Student: The target is a transcriptional regulator from Lactobacillus, possibly just one domain of it.

Target sequence: MMADKVEKFSEVMDQFRSYIAFSKRFYGDEIKLSNVTPQQGRTLMYIQANPGIIQRELADNFHLRNASVTNMLKNLERDGYIERKQDEKSARIKRIYITDLGKQQVVEIEKKFDAILKKLSERVDEGLIDQLLPLLKELNKEVRK

Starting minibinder: MPSAEELIDMVEAAIAELKRLGAIDDDEVRDIRETVEAHRDDKKELANLLFNLASRLADRAEDDDDEESGPLWFLFMFAWRLYKRVMSQ

Structure prediction before any mutation:
């Protein structure tokens, strides 16, 4: 009885792993950004989530050499996606902010992600989604007892 | 909509993965956990913390030119969507 339950739970975990393996191939083939590289896109989103971040903090987060970060920030600034402003208290510190044009690029990335999600969701019957969602919520609740 | 407790669980999972990858040390783990405790009821701060950790995970995966890059980009975008939902409250 306990061994049978363990095996059923293992099969559930196998299904999650199978879905992740498929999604890797599906989303890798579908996502294409036209105006920014994937790393530039993530950097814009990170700057939007962390307004006023300084370059050193950004380099530390992405484990990039300062020269690589410097070149990427110059390109984003040249294209109008970010601006750098001198800190109020220290002339040596420049704080980084996303611009409205940069936010428009983030919106474009969001739209492409949503389009990929929509394509995948169209393969799945809505009735199945309605059944699955509450079961996954209950599973998450039970494992946290 | 995630609870604060669910956000904390996700932060702990991100810590564990970053530590497994050698991307953070014990001092950083302590600092992150102090931030969690300072903001235990603050969903917006917890969501921002989670997104920042997810960004570090995604960046580490892209340094490896292997077959697992797609899922991390997708998971990164789910972290972004979660962040945006919490911030819109």
């Amino acid at each position: 009885m306990m061994a049978d339950k363990v095996e059923k739970f293992s099969e559930v975990m196998d299904q999650f792993r199978s879905y992740i393996a498929f999604s890797k191939r599906f989303y890798g083939d579908e996502i294409k950004l036209s105006n920014v590289t994937p790393q530039q896109g993530r950097t814009l989103m990170y700057i939007q989530a962390n307004p006023g971040i300084i370059q050193r903090e950004l380099a530390d987060n992405f484990h990039l050499r300062n020269a690589s970060v410097t070149n990427m920030l110059k390109n984003l600034e040249r294209d109008g996606y970010i601006e750098r402003k001198q800190d109020e208290k220290s002339a040596r510190i420049k704080r980084i902010y996303i611009t409205d044009l940069g936010k428009q690029q983030v919106v474009e990335i969001e739209k492409k992600f949503d389009a990929i999600l929509k394509k995948l969701s169209e393969r799945v019957d809505e009735g199945l989604i309605d059944q699955l969602l509450p079961l996954l919520k209950e599973l998450n609740k039970e494992v946290r007892k | 909509m995630p609870s604060a407790e669910e956000l904390i669980d996700m932060v702990e999972a991100a810590i564990a993965e970053l530590k497994r990858l050698g991307a953070i040390d014990d001092d950083e783990v302590r600092d992150i956990r102090e931030t969690v405790e300072a903001h235990r009821d603050d969903k917006k701060e917890l969501a921002n913390l989670l997104f920042n950790l997810a960004s570090r995970l995604a960046d580490r995966a892209e340094d490896d030119d292997d077959e697992e890059s797609g899922p991390l980009w997708f998971l990164f975008m789910f972290a972004w969507r979660l962040y945006k939902r919490v911030m819109s409250q």

Where does the binder sit?

Tutor: Its helices 3 and 4 cover a mostly helical site, where the target's nonpolar Met45 and Phe113 lie among Tyr46, Arg42 and Glu110. All structures and binding effects here are computed, not measured. The template is the best design so far; edited residues are the binder's, and their contact partners are the target's.

Student: Glu67 and Pro71 touch Lys24, while Phe76, also in helix 4, rests on Arg42 and Met45. Would you expect E67Q+P71S+F76D to help engagement?

Tutor: No, it should hinder it greatly. No reliable pose emerges; putting a charge against Met45 may contribute.

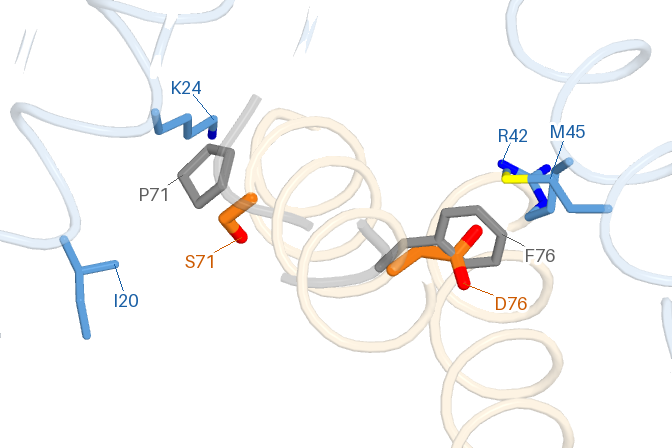
F76D and P71S near target Lys24, Arg42 and Met45, with old side chains gray, new ones orange and target residues blue. Each close-up shows one of several predicted models, with close polar atoms joined by dashes; the description keeps to bonds found in a majority of the models.

Student: In helix 4, Asp66 grazes Lys24, Glu67's backbone hydrogen-bonds to it, and Phe74 meets Tyr27 and Phe113. Is D66W+E67M+F74N predicted to bind better?

Tutor: No, predicted far worse, with no dependable placement. Losing the Phe74 ring is one plausible cause.

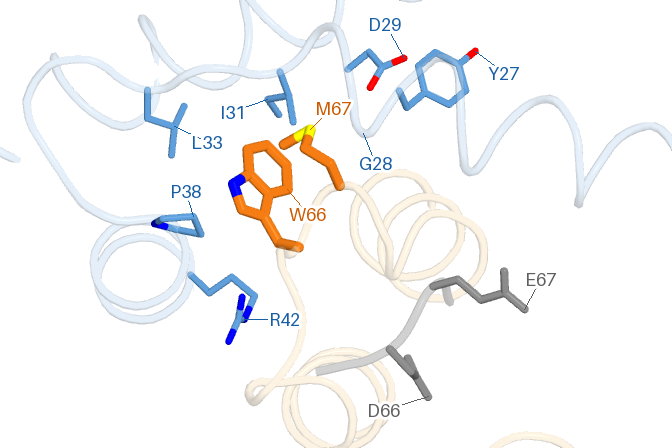
D66W and E67M, overlaid on the template's pose, near target Tyr27, Ile31 and Arg42.

Student: Helix 3's Asn48 hydrogen-bonds to Ala49's backbone; helix 4's Trp73 touches Ile31, Arg42 and Ile109. What's the predicted effect of N48Q+W73Y?

Tutor: Positive, so this becomes the template. The longer glutamine also hydrogen-bonds to Asn50, while tyrosine retains only Ile31. Binder Phe74 and Phe78 gain Ile116 and Leu117 respectively, so the smaller ring may let helix 4 settle.

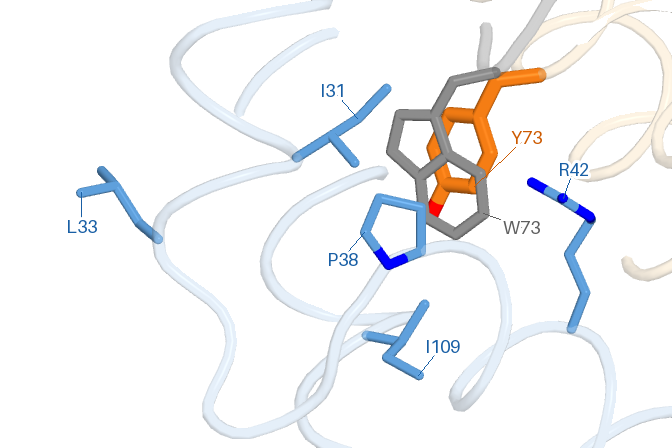
W73Y beside target Ile31, Arg42 and Ile109.

Student: Helix 3's Asp59 meets Gln39 and Phe62 and salt-bridges Arg42; Phe74 touches Phe113 and Ile116. Should D59Q+F74N help?

Tutor: No, it should hinder engagement. Gln59 hydrogen-bonds to Gln39 and Arg42, but Asn74 touches only Tyr27, probably sacrificing useful hydrophobic packing.

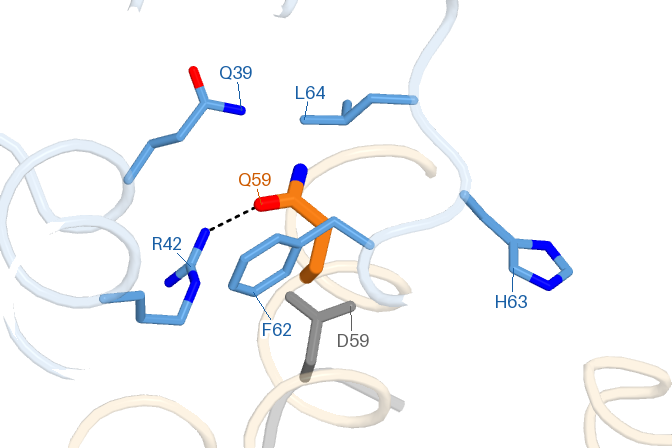
D59Q beside target Gln39, Arg42 and Phe62.

Student: Binder Gln48 bonds to Ala49 and Asn50, Glu67 pairs with Lys24, and Phe74 meets Phe113 and Ile116. Is Q48D+E67R+F74Y predicted to bind better?

Tutor: No, predicted much worse. Tyr74 reaches Ser23, Tyr27 and Phe113, but Asp48 and Arg67 lack lasting partners. The lost polar links may matter.

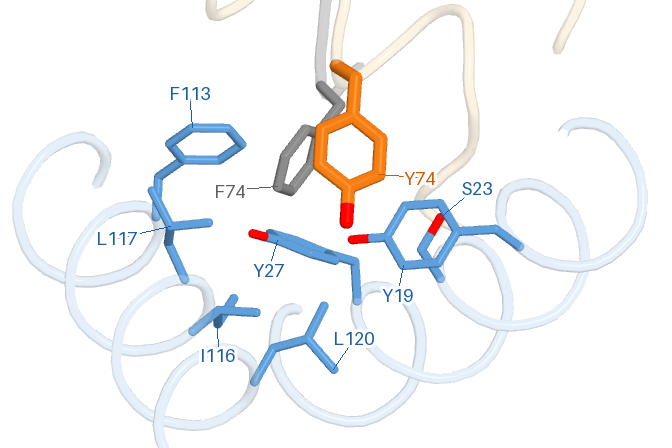
F74Y among target Ser23, Tyr27 and Phe113.

Student: Loop residue Glu62 skims Gln39 and Arg42; Phe76 covers Arg42 and Met45. What's the computed effect of E62W+F76D?

Tutor: Strongly negative. The pose is uncertain, so contacts cannot explain it, though F76D is again a suspect.

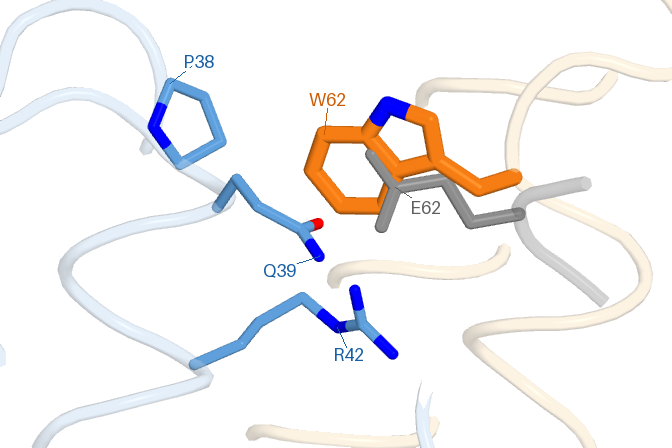
E62W near target Pro38, Gln39 and Arg42.

Student: Asp59 salt-bridges Arg42, which Glu62 hardly reaches. Would you expect D59F+E62D to help?

Tutor: Yes, it should help, and both edits enter the template. Phe59 lies against Gln39, Arg42, Thr43, Phe62 and Leu64, while Asp62 takes over the salt bridge. Together they apparently add packing without giving up charge pairing.

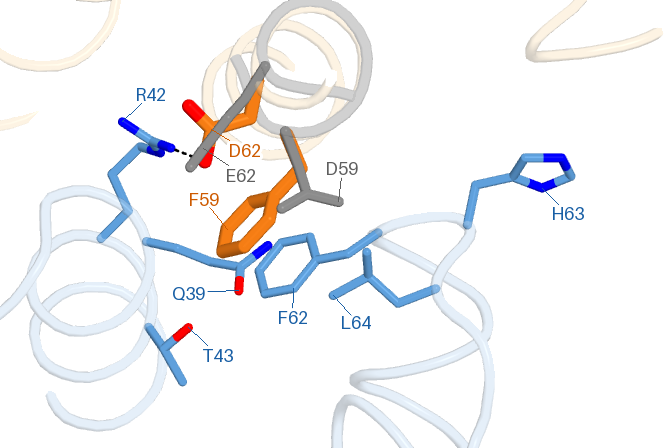
D59F and E62D beside target Gln39, Arg42 and Phe62.

Student: Helix 3's Asn52 touches Tyr46 and hydrogen-bonds to Asn50, Glu67 now lacks a steady partner, and Phe76 covers Arg42 and Met45. Is N52R+E67F+F76I predicted to bind better?

Tutor: No, predicted far worse. Arg52 meets Tyr46 and Asn61, while Phe67 and Ile76 touch Arg42. The lost links to Asn50 and Met45 probably outweigh that.

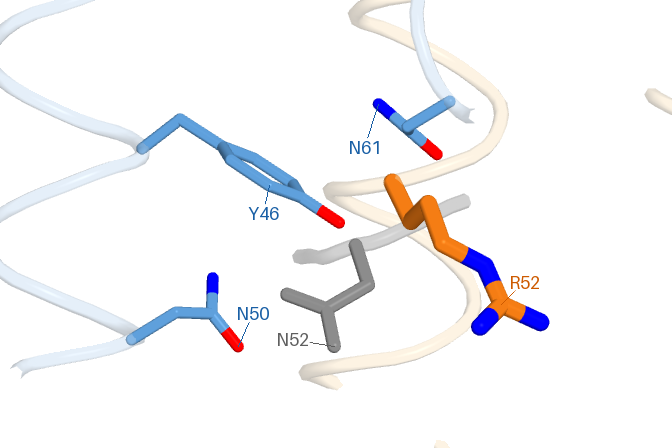
N52R near target Tyr46, Asn50 and Asn61.

Student: Helix 3's Ser55 touches Tyr46; in helix 4, Gly70 grazes Lys24 and Pro71 meets Ile20. What's the predicted effect of S55A+G70F+P71L?

Tutor: Positive, giving a new template. Ala55 and Leu71 keep those partners, and Phe70 spreads across Ile20, Ser23, Lys24 and Tyr27, although Asp62's salt bridge goes. Added burial and more helix-friendly residues could both contribute.

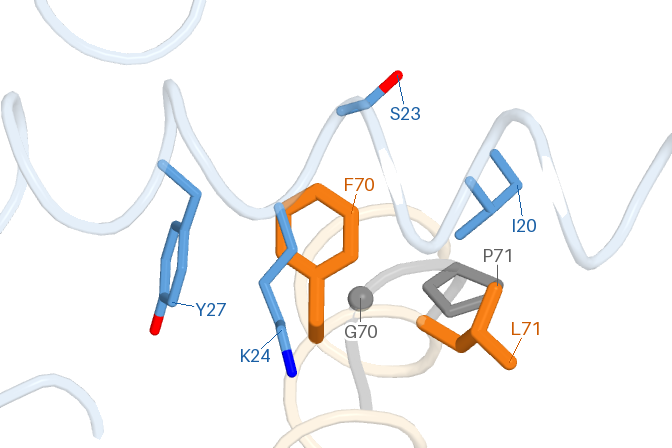
G70F and P71L beside target Ile20, Ser23, Lys24 and Tyr27.

Student: Asn52 bonds to Asn50; helix 4's Trp80 contacts target Met45, Gln48, Val106 and Glu110. Should N52D+W80Y help?

Tutor: No, it should hinder engagement. Asp52 keeps its contacts, and Tyr80 hydrogen-bonds to target Gln48 and Glu110. With the same partners throughout, the cause is unclear.

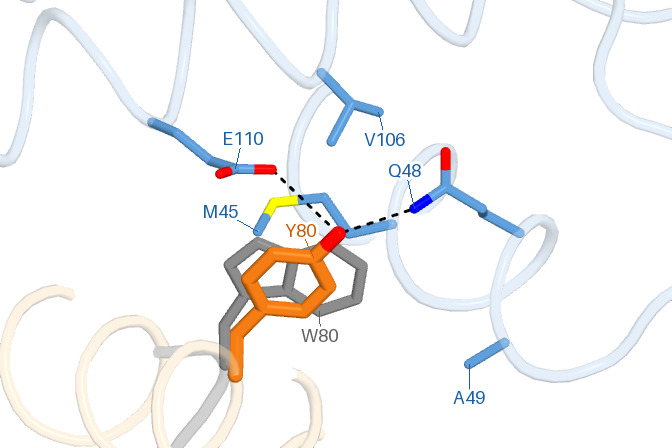
W80Y among target Met45, Gln48, Val106 and Glu110.

Student: Phe59 rests on Gln39, Arg42 and Phe62; Phe70 reaches from Ile20 to Tyr27. Is F59N+F70I predicted to bind better?

Tutor: No, predicted comparable, so the template stays. Asn59 keeps Phe62 and hydrogen-bonds to Gln39 and Arg42; Ile70 retains Lys24 and Tyr27. Polar bonds may offset the reduced packing.

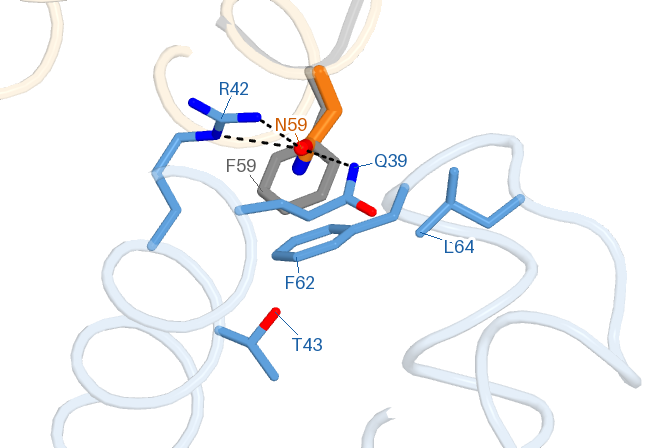
F59N beside target Gln39, Arg42 and Phe62.

Student: In helix 3, Asn52 meets Tyr46 and Asn50, and Arg56 leans on Asn61. What's the modelled effect of N52S+R56L?

Tutor: Negative. Leu56 shifts to Phe62, and Ser52 only brushes Tyr46, probably too short to bond with Asn50.

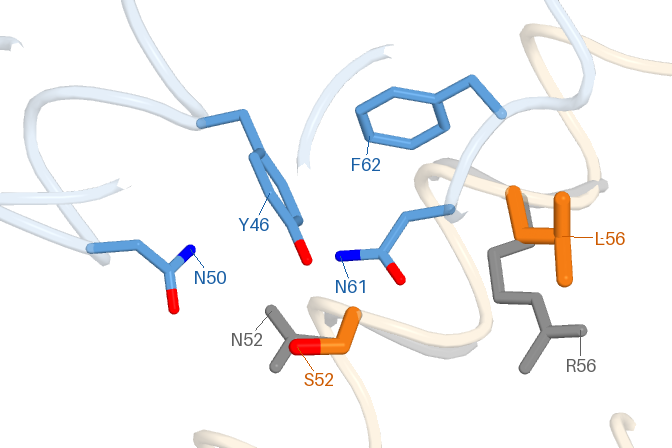
R56L and N52S near target Tyr46, Asn50, Asn61 and Phe62.

Student: Leu71 touches Ile20, and Phe76 covers Arg42 and Met45. Would you expect L71F+F76D to help?

Tutor: No, it should hinder engagement badly. Phe71 keeps Ile20, but Asp76 loses Met45. An acid near Arg42 seems a poor substitute for the ring.

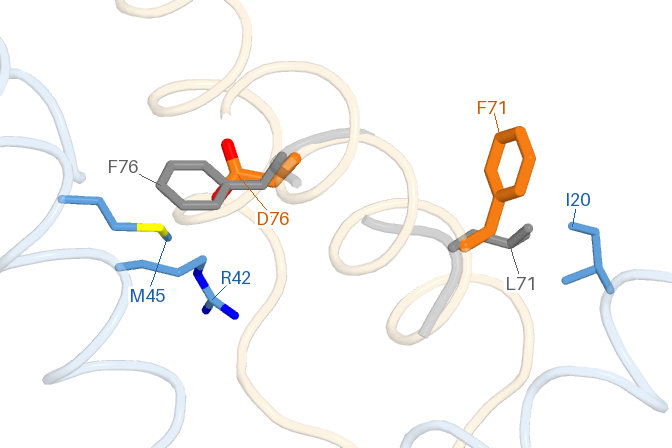
F76D and L71F with target Ile20, Arg42 and Met45.

Student: With Arg56 on Asn61 and Phe76 on Arg42 and Met45, is R56I+F76T predicted to bind better?

Tutor: No, predicted far worse. Ile56 adds Phe62, but uncharged Thr76 also misses Met45, suggesting the trouble goes beyond charge.

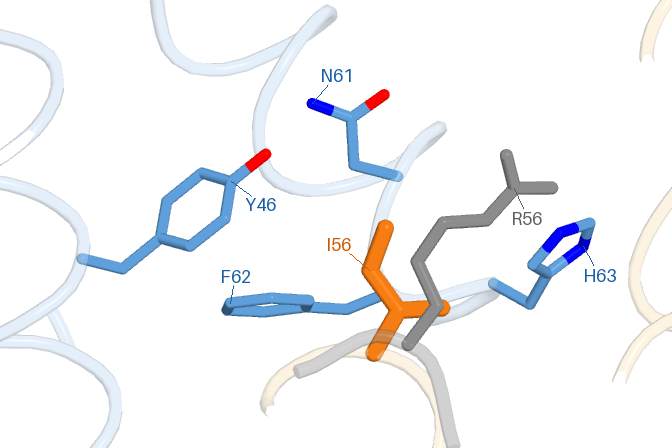
R56I near target Asn61 and Phe62.

Student: Helix 3's Phe51 sits against Met45, Tyr46 and Ala49, and Ala55 touches Tyr46. What's the predicted effect of F51M+A55M?

Tutor: Strongly negative. Met55 adds Arg42 and Phe62, but Met51 has no stable contact, and the hydrogen bonds from binder Gln48 to Ala49 and Asn52 to Asn50 disappear. Ring loss or added bulk may displace the helix.

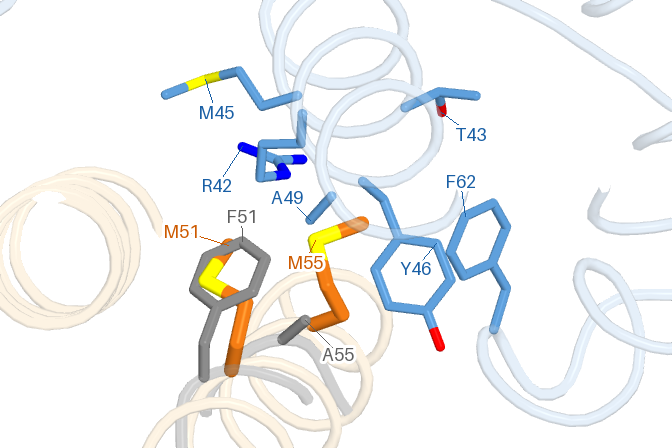
A55M and F51M near target Met45, Tyr46, Ala49 and Phe62.

Student: Asp66 grazes Lys24, and Tyr73 now meets Tyr27, Phe113 and Ile116. Should D66R+Y73L help?

Tutor: No, it should hinder engagement. Arg66 finds no lasting partner, and Leu73 only skims Tyr27 and Arg42, probably underfilling the ring's space.

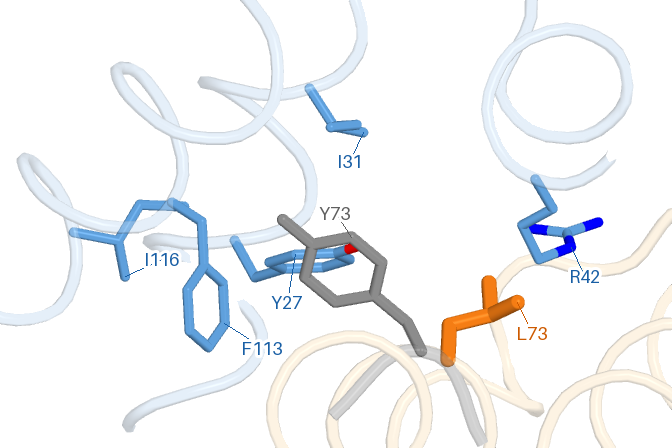
Y73L among target Tyr27, Arg42, Phe113 and Ile116.

Student: Phe51 covers Met45, Tyr46 and Ala49; Phe70 covers Ile20, Ser23, Lys24 and Tyr27. Is F51L+F70W predicted to bind better?

Tutor: No, predicted worse. Trp70 trades Tyr27 for Ile31 and hydrogen-bonds to Ile20's backbone. Leu51 scarcely reaches Ala49, again suggesting that the ring there matters.

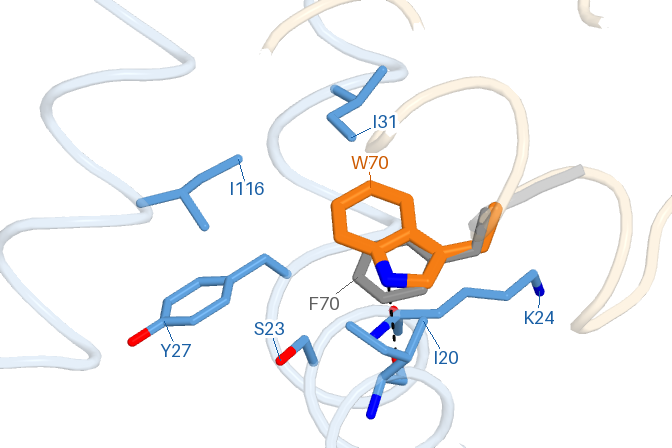
F70W beside target Ile20, Lys24, Tyr27 and Ile31.

Student: Which design is best overall?

Tutor: The template carrying N48Q+S55A+D59F+E62D+G70F+P71L+W73Y. It is predicted to bind far better than the start, with a confidently modelled interface.

Final sequence: MPSAEELIDMVEAAIAELKRLGAIDDDEVRDIRETVEAHRDDKKELAQLLFNLAARLAFRADDDDDEESFLLYFLFMFAWRLYKRVMSQ

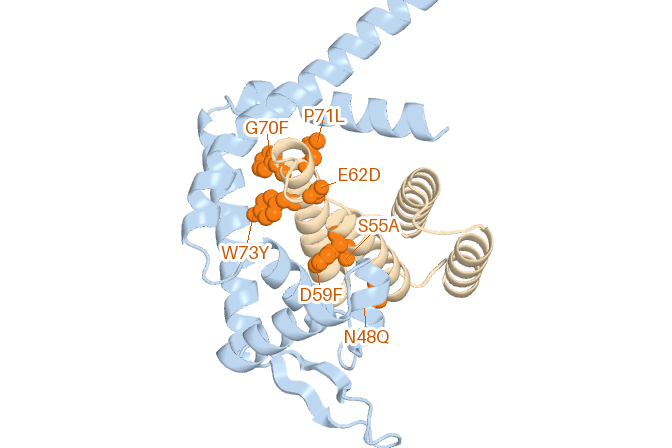
The final complex, with the target pale blue, the binder pale orange and side chains that differ from the start as orange spheres.

Student: So what does this target want from a binder?

Tutor: The predictions favor a broad aromatic face: binder Phe51 and Phe76 around target Met45, Tyr73 and Phe74 on target Phe113, and Trp80 against target Val106 and Glu110. Binder Met77 and Phe78 add packing and Lys84 pairs with Glu110, though these go untested.

They also favor the binder's neutral amides Gln48 and Asn52 bonding to target Asn50, a small residue at binder position 55, and hydrophobic ones at 70 and 71. Position 59 appears to accept either a ring or a hydrogen-bonding asparagine.

They argue against smaller or more polar replacements at binder positions 51, 74 and especially 76, and against losing the ring at 73. Since every variant combines edits, each single-position preference remains an inference.